The surface covered here, on the DUF3558 domain-containing protein from Nocardioides, is a patchwork of charge with greasy spots between. Acidic residues E62, E71, E73 and E78 sit near basic R66, R80, R82 and R125, while Y76, Y97, V121 and L143 offer places for nonpolar or aromatic side chains.

The target's sequence: MATRVAALALLLALGAAGCSGDSSSSGSAPSDAPATTDADCAARIPDDVLTTLGWSAPQPAEATVRGCHRESEQGYVEVRDRRGYDRLCATLDRTGYVGPGTPVDWLPGQTACAVEPTGDVGQTRVVVRGHDGAAVQITVAVLTATAPDQVRAAVALLVGSGA

The binder was a 68-residue minibinder. Its first helix lay across the acidic and greasy parts of that surface, and its third strand ran beside the target's Q123. The structures and the binding changes described here were all computed by a model; nobody measured them.

The starting design, and so the first template: RRFRMARYYRRFIRRLLRKFGIDEEEFFSYLRRKFRESGGSSAEIRFPKNGLTIAYDPKDDDIRYRAA

Predicted starting complex, target first:
């Protein structure tokens, strides 16, 4: 019995050697980087945005693989950090085809382009130019008839809160 | 080539389909077929009788829609 215990201790040494993987990939281990949190997204998409849209009982903001997302029965808002404003603007309308967004004049002090629905139900997408190749992509998707001016006002708040 | 859509988008799509009177099983079955035909790239589905067009890009997990 005692002799077998010593042999088992050697097998445990193998377990220690299993650390040879040395998380050398630890170089820039992405999971350790400051990731966007649900709290960050609550700040990026504050209640005032949803109130401006006339939405009720919104879900809490959440961090997703597509950035910050906030949803209610009436639709959702999404804010995503991107790169490459010119490319994003040129390909903004992706409903089975590619086409440019239209430069906007309702976001003072910003270089931005948008695709807006032709009616009062649909999806608005806006790309705002940032610094050093950064860009912010905003999506407001509505299921309930929502005045274009309400959507534009909501986008302006989103730009102000996270710009 | 497997079709996968984020859970939060599935909730939104179900509400969108309900609003436009489109059967959920029919939509997802058709979307999976279009996705296979495209080789796993984007797919666009038009429902002219219902006034809705939906596009899905699995590369970006991106949903776009346009109501008539």
């Amino acid at each position: 019995m005692a002799t077998r215990v010593a042999a088992l201790a050697l097998l445990l040494a193998l377990g220690a050697a299993g650390c040879s993987g040395d998380s050398s990939s630890s170089g820039s281990a992405p999971s350790d980087a400051p990731a966007t949190t649900d709290a960050d997204c609550a700040a990026r998409i504050p209640d005032d945005v949803l109130t401006t849209l006339g939405w009720s009982a919104p879900q809490p903001a959440e961090a997703t693989v597509r950035g910050c997302h906030r949803e209610s029965e009436q639709g959702y808002v999404e804010v995503r950090d991107r790169r490459g404003y010119d490319r994003l603007c040129a390909t903004l309308d992706r409903t089975g085809y590619v086409g440019p967004g239209t430069p906007v004049d309702w976001l003072p002090g910003q270089t931005a382009c948008a695709v807006e629905p032709t009616g009062d139900v649909g999806q608005t997408r806006v790309v705002v130019r940032g610094h050093d190749g950064a860009a912010v992509q905003i999506t407001v998707a509505v299921l309930t008839a929502t005045a274009p001016d309400q959507v534009r006002a909501a986008v302006a708040l989103l730009v102000g809160s996270g710009a | 080539r497997r079709f996968r859509m984020a859970r939060y988008y599935r909730r939104f799509i179900r509400r969108l389909l309900r609003k436009f009177g489109i059967d959920e099983e029919e939509f997802f079955s058709y979307l999976r077929r279009k996705f296979r035909e495209s080789g796993g790239s984007s797919a666009e589905i038009r429902f002219p009788k219902n006034g809705l067009t939906i596009a899905y890009d699995p590369k970006d997990d991106d949903i776009r829609y346009r109501a008539a």

Design 1: A55L/A67M

Both edits enlarged small strand residues of the binder. A55, in strand 2, rested on the target's T95; A67, in strand 3, came only marginally close to V121. The pair was predicted to be tolerated, with no real change, so the template stayed as it was. L55 still lay against T95, and M67 now made fuller contact with V121. The added bulk probably found little new surface to cover at position 55.

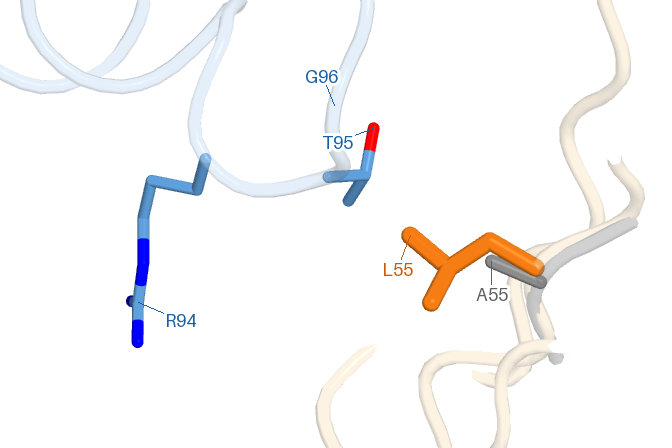
The A55L edit, with the old alanine in gray, the new leucine in orange, and target residues R94, T95 and G96 in blue. Throughout, dashed lines are the polar contacts of just the one model drawn; a bond that most other predictions lack is treated as absent in the text.

Design 2: R2H

R2 sat in the loop at the start of the binder and had no steady contact with the target. Replacing it with histidine was predicted to stabilize the complex, and R2H was carried forward into the template. H2 made no steady contact either. Elsewhere, the binder's K19 gained contact with V121, but the contacts don't show how an edit at position 2 would bring that about.

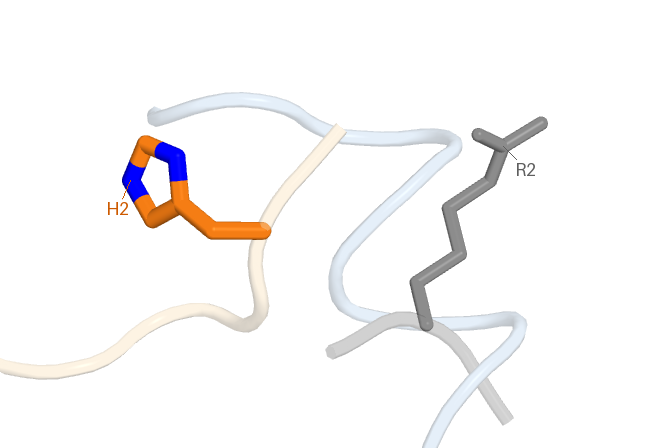
The R2H edit, with the old binder laid onto the new pose and no target residue close enough to be drawn.

Design 3: Y8R/K34R

Y8, on helix 1, hydrogen-bonded to the target's T64 and lay against T64 and H69. K34, on helix 2, touched nothing steadily. With both changed to arginine, the design was expected to be a weaker binder, and the template was kept. The binder settled in a different pose, where R8 had no steady contact and R34 lay against E71 and E73. Losing the contacts of Y8 may have contributed, but this design can't separate the two edits.

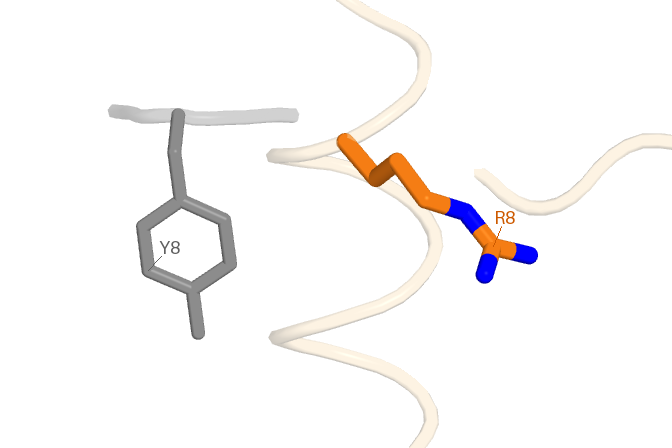
The Y8R edit, with the old binder laid onto the new pose and no target residue close enough to be drawn.

Design 4: R15H

R15, on helix 1, formed a salt bridge with the target's E71, its side chain hydrogen-bonded to the backbone of S72, and it also lay against L143. The edit to histidine was predicted to destabilize the complex, so the template did not change. The pose shifted, and H15 rested on E73 instead. Histidine is shorter than arginine and mostly uncharged at neutral pH, so it was probably a poor substitute beside E71.

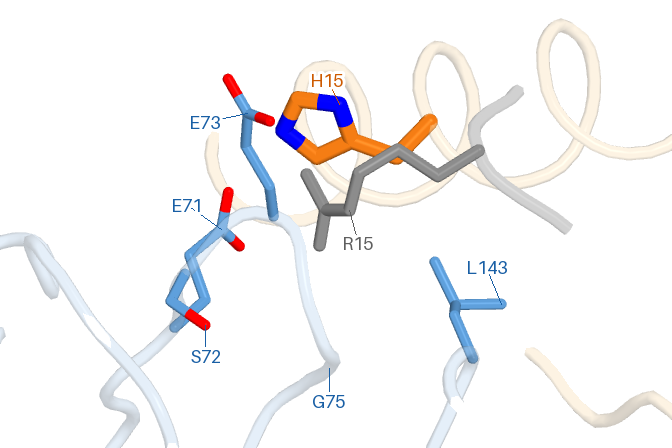
The R15H edit, with target residues E71, S72, E73, G75 and L143.

Design 5: I63L

I63 sat in strand 3, where its backbone hydrogen-bonded to the target's Q123 and R125. Changing it to leucine kept the side chain nonpolar and the same size, but moved its branch point. The edit was predicted to be severely damaging, and the template stood. The model could no longer place the binder with any confidence, so there were no new contacts to read. Isoleucine generally suits a strand better than leucine, which may be part of the reason.

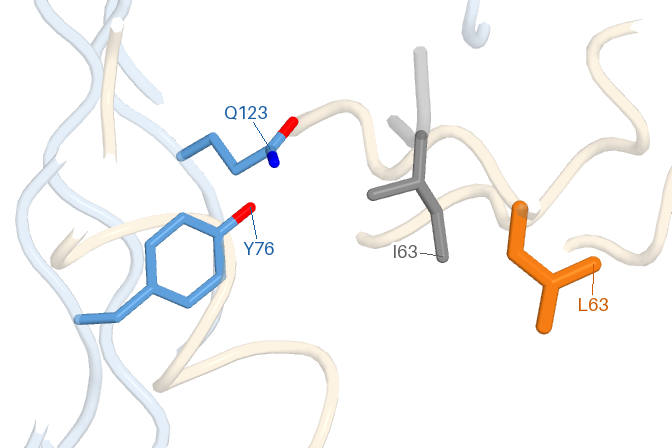
The I63L edit, with the variant laid onto the earlier design's pose, near target residues Y76 and Q123.

Design 6: D60E

D60, in the loop before strand 3, made a backbone hydrogen bond to the target's R66, and its side chain formed a salt bridge with R82. Glutamate carries the same charge on a longer side chain. The modelled interaction became far weaker, and the template was retained. No placement of the binder was trustworthy. Since the charge was unchanged, the extra length was probably what this spot could not accommodate.

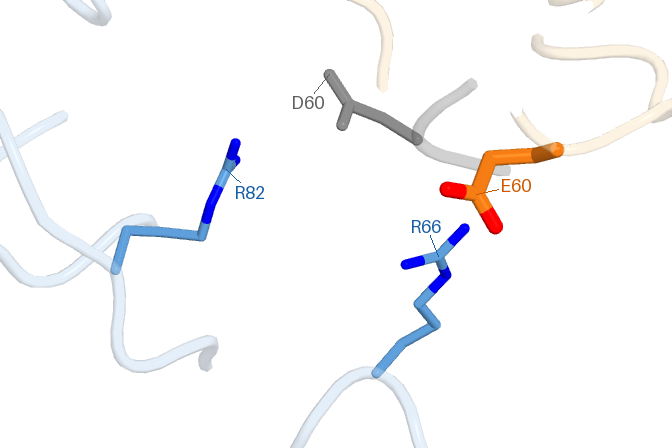
The D60E edit, with the variant laid onto the earlier design's pose, near target residues R66 and R82.

Design 7: R11Y

R11, on helix 1, formed salt bridges with two of the target's acids, E62 and E71. With tyrosine there, the design was expected to be a weaker binder, and it did not replace the template. Y11 still lay against E71, but tyrosine has no positive charge, so the loss of both salt bridges is a likely reason.

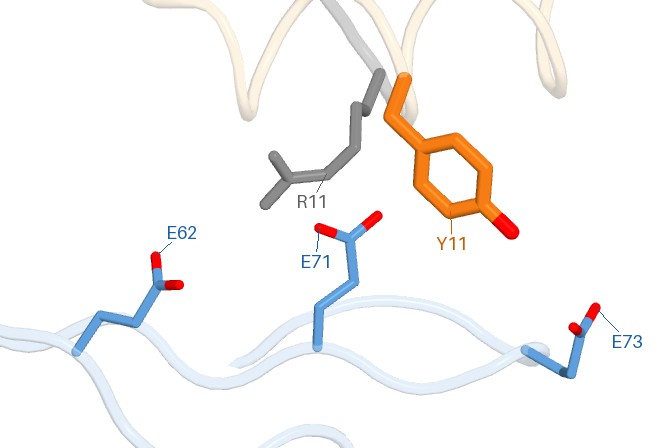
The R11Y edit, with target residues E62, E71 and E73.

Design 8: R36E

R36, on helix 2, had no steady contact with the target. The edit to glutamate reversed its charge. It was predicted to destabilize the complex strongly, and the template stayed in place. The model gave no dependable pose. The contacts don't explain so large a drop at a residue that touched nothing.

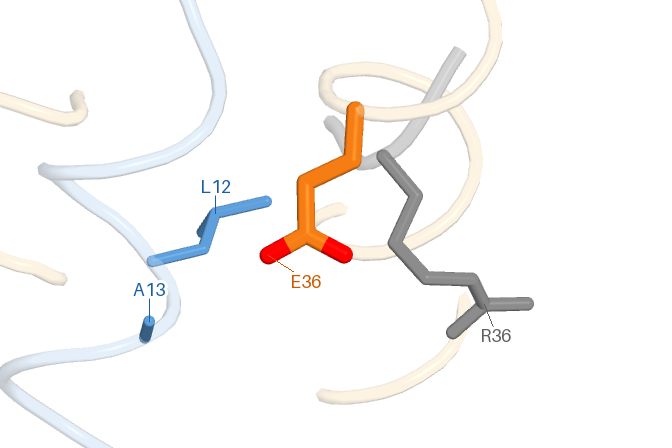
The R36E edit, with the variant laid onto the earlier design's pose, near target residues L12 and A13.

Design 9: K34R

This edit had appeared earlier beside Y8R; here it stood alone. K34 touched nothing steadily, and arginine keeps its positive charge. Even so, the edit was predicted to be severely damaging, and the template was left alone. Again the model found no pose it could support, and the contacts offer no explanation.

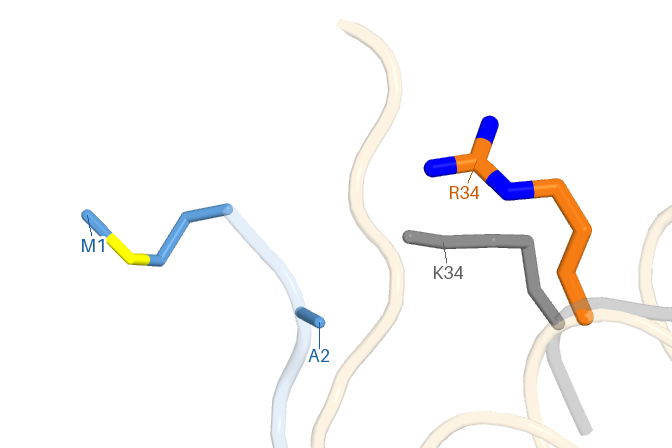
The K34R edit, with the variant laid onto the earlier design's pose, near target residues M1 and A2.

Design 10: Y8R/R64Q

Y8 still hydrogen-bonded to T64 and lay against T64 and H69. R64, in strand 3, formed a salt bridge with the target's D93 but also sat close to R125, a like charge. Together the two edits were predicted to be advantageous, and both entered the template. R8 kept its contact with T64 and H69 and added a salt bridge with E78, though it came near R80. The side chain of Q64 hydrogen-bonded to the backbone of L92 and R94. Neutral glutamine would also ease the repulsion from R125, but the gain belongs to the pair and can't be divided.

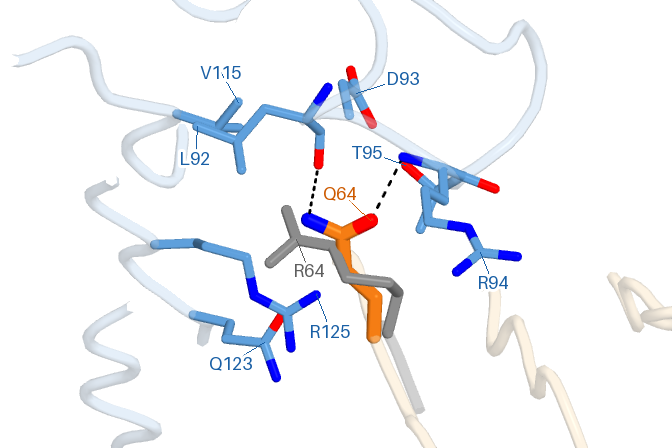
The R64Q edit, with target residues L92, D93, R94, T95, V115, Q123 and R125.

Design 11: Q64A

Position 64 changed again, this time by itself. Q64 held its hydrogen bonds to the backbone of L92 and R94 and lay against D93, R94, T95 and Q123. Alanine there was expected to make a much weaker binder, so Q64 stayed in the template. The model lost any confident placement. Alanine's side chain is small and can't hydrogen-bond, so it could not replace what glutamine had been doing.

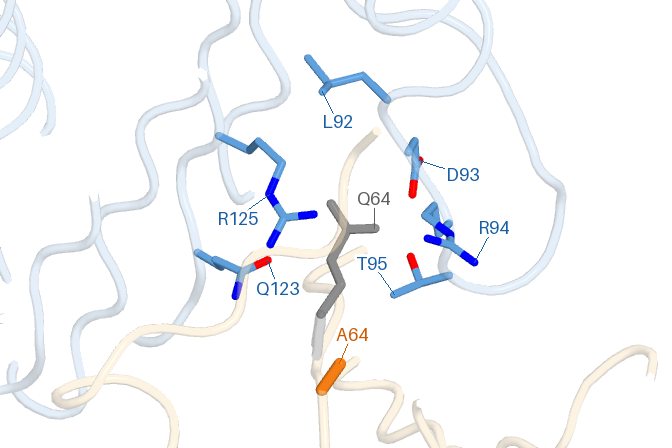
The Q64A edit, with the variant laid onto the earlier design's pose, near target residues L92, D93, R94, T95, Q123 and R125.

Design 12: F12V/S42N

F12, on helix 1, lay against the target's Y76, A141 and L143. S42, in a loop, had no steady contact. The pair was predicted to be tolerated, leaving binding about level, and the template was not updated. V12 kept only Y76, and N42 still touched nothing. The binder's Y65 picked up contacts with V142 and L143, which may have offset the smaller side chain at position 12.

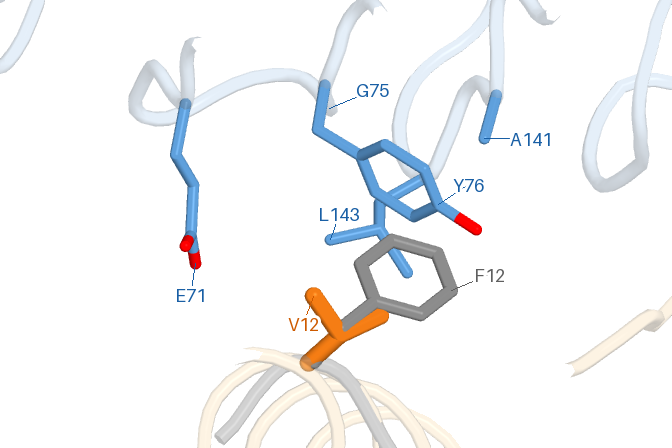
The F12V edit, with target residues E71, G75, Y76, A141 and L143.

Design 13: R66Q

The binder's R66, in strand 3, formed a salt bridge with the target's D93 and hydrogen-bonded to T95. With glutamine in its place, the modelled interaction got stronger, and R66Q joined the template. Q66 lay against Y97 and P117, and its side chain hydrogen-bonded to the backbone of Q123. On helix 1, R8 now paired with E62 instead of E78 and was no longer close to R80. An uncharged but polar side chain probably suits the space beside Y97 and P117 better than arginine.

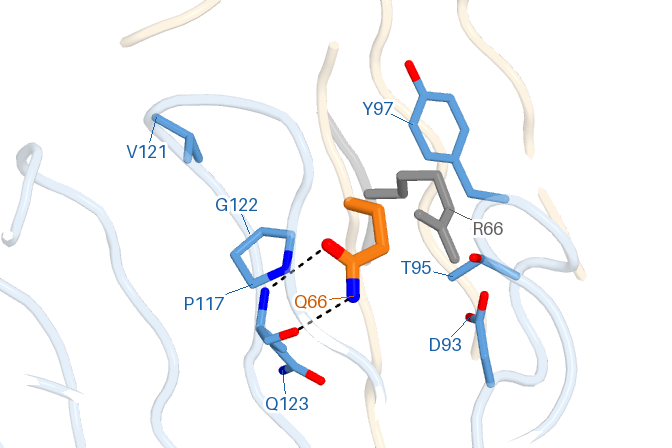
The R66Q edit, with target residues D93, T95, Y97, P117, V121, G122 and Q123.

Design 14: E44K

E44, in strand 1, was at the fringe of the interface, only just within reach of the target's R94 and T95. Swapping its negative charge for a positive one was predicted to make no real difference, and the template carried on unchanged. K44 lay against T95. A residue this far out probably has little influence on binding either way.

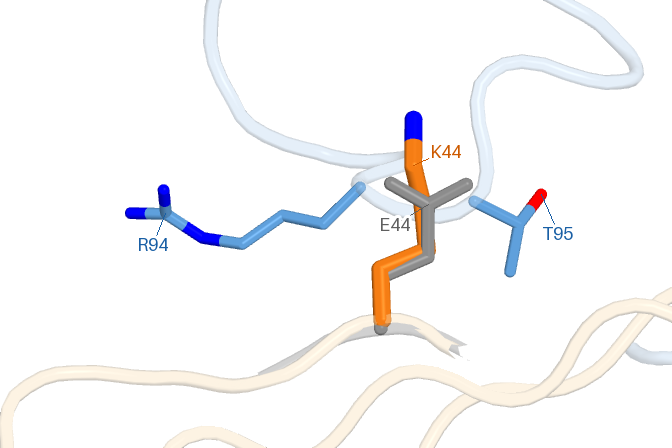
The E44K edit, with target residues R94 and T95.

Design 15: A68Q

A68, at the binder's tail end, made a backbone hydrogen bond to the target's Y97 and lay against it. The longer, polar glutamine was predicted to be neutral, so the template kept A68. Q68 still rested on Y97 but lost the backbone hydrogen bond, while the binder's T53 gained a hydrogen bond to the same tyrosine. Those changes may roughly cancel.

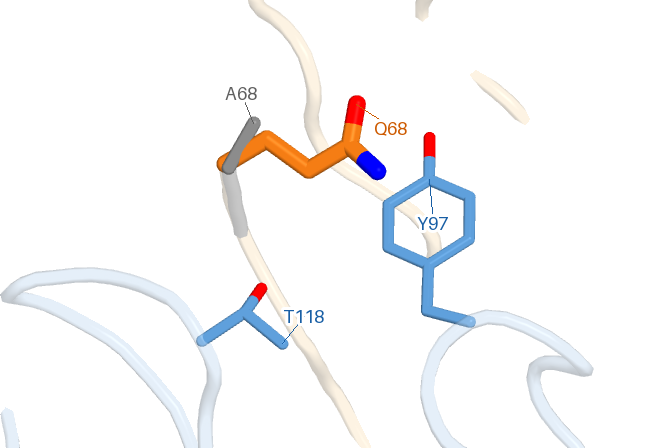
The A68Q edit, with target residues Y97 and T118.

Design 16: K59E/Q66R

K59, in a loop, made a backbone hydrogen bond to the target's R66. The binder's own Q66 lay against Y97 and P117 and hydrogen-bonded to the backbone of Q123. The two edits together were predicted to destabilize the complex, and neither was adopted. E59 kept its backbone hydrogen bond, while R66 returned to D93 and T95. The opposite swap at position 66 had helped on its own, so Q66R is a plausible contributor, but a share from K59E can't be excluded.

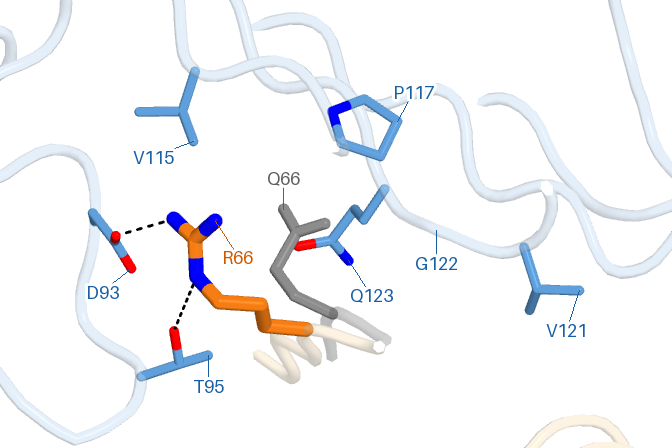
The Q66R edit, with target residues D93, T95, V115, P117, V121, G122 and Q123.

Design 17: F20M

F20, toward the end of helix 1, lay against the target's V121. Methionine there was expected to give a weaker binder, and the template kept its phenylalanine. M20 had no steady contact, and the backbone pairing between the binder's Y65 and the target's Q123 was lost as well. Methionine is also nonpolar, so the aromatic ring itself may matter beside V121.

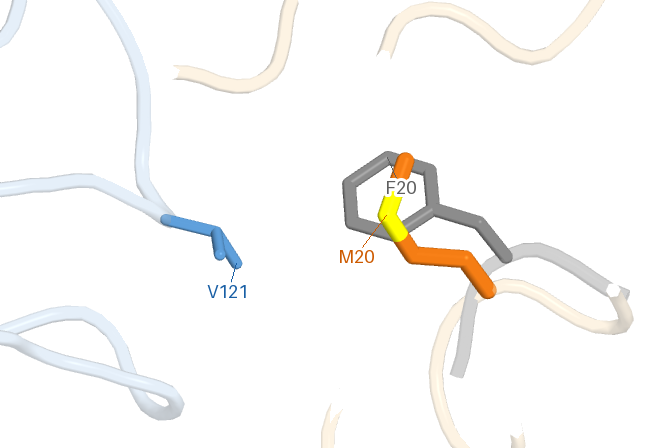
The F20M edit, with target residue V121.

What the target wants

The overall best was the template that carried R2H, Y8R, R64Q and R66Q. It was predicted to bind far more strongly than the starting design.

The final design: RHFRMARRYRRFIRRLLRKFGIDEEEFFSYLRRKFRESGGSSAEIRFPKNGLTIAYDPKDDDIQYQAA

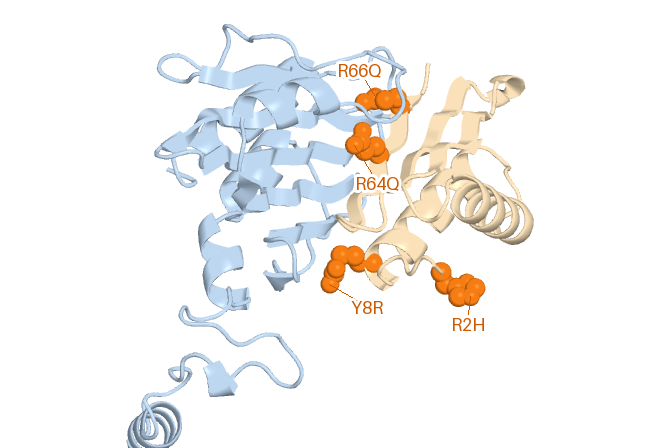
The whole final complex, with the target in pale blue, the binder in pale orange, and the side chains that differ from the start as orange spheres.

On helix 1, the predictions favored positive charge facing the target's acids. Arginine did better than histidine at position 15 and better than tyrosine at position 11. Arginine at position 8 fits the same pattern, but it was only ever tried alongside other edits: it appeared once in a weaker design and once in a stronger one.

The same helix needs nonpolar side chains toward V121 and L143. Phenylalanine was favored over methionine at position 20. Position 12 seemed more forgiving, since valine was tolerated there, though only in company with S42N.

Strand 3 and the loop before it were the least forgiving. The predictions favored aspartate at 60, isoleucine at 63, and glutamine at both 64 and 66. At 64, the case against alanine is clear, while the case against arginine rests on a paired edit. At 66, glutamine improved on arginine by itself. More positive charge is not always better on this target: what suits the acids under helix 1 does not suit the ground near R125, Y97 and P117.

At the margins, positions 44, 55, 67 and 68 accepted changes with little predicted effect, the middle two tested only as a pair. Positions 34 and 36 are best left alone, even though they had no steady contact with the target and the reason is unknown.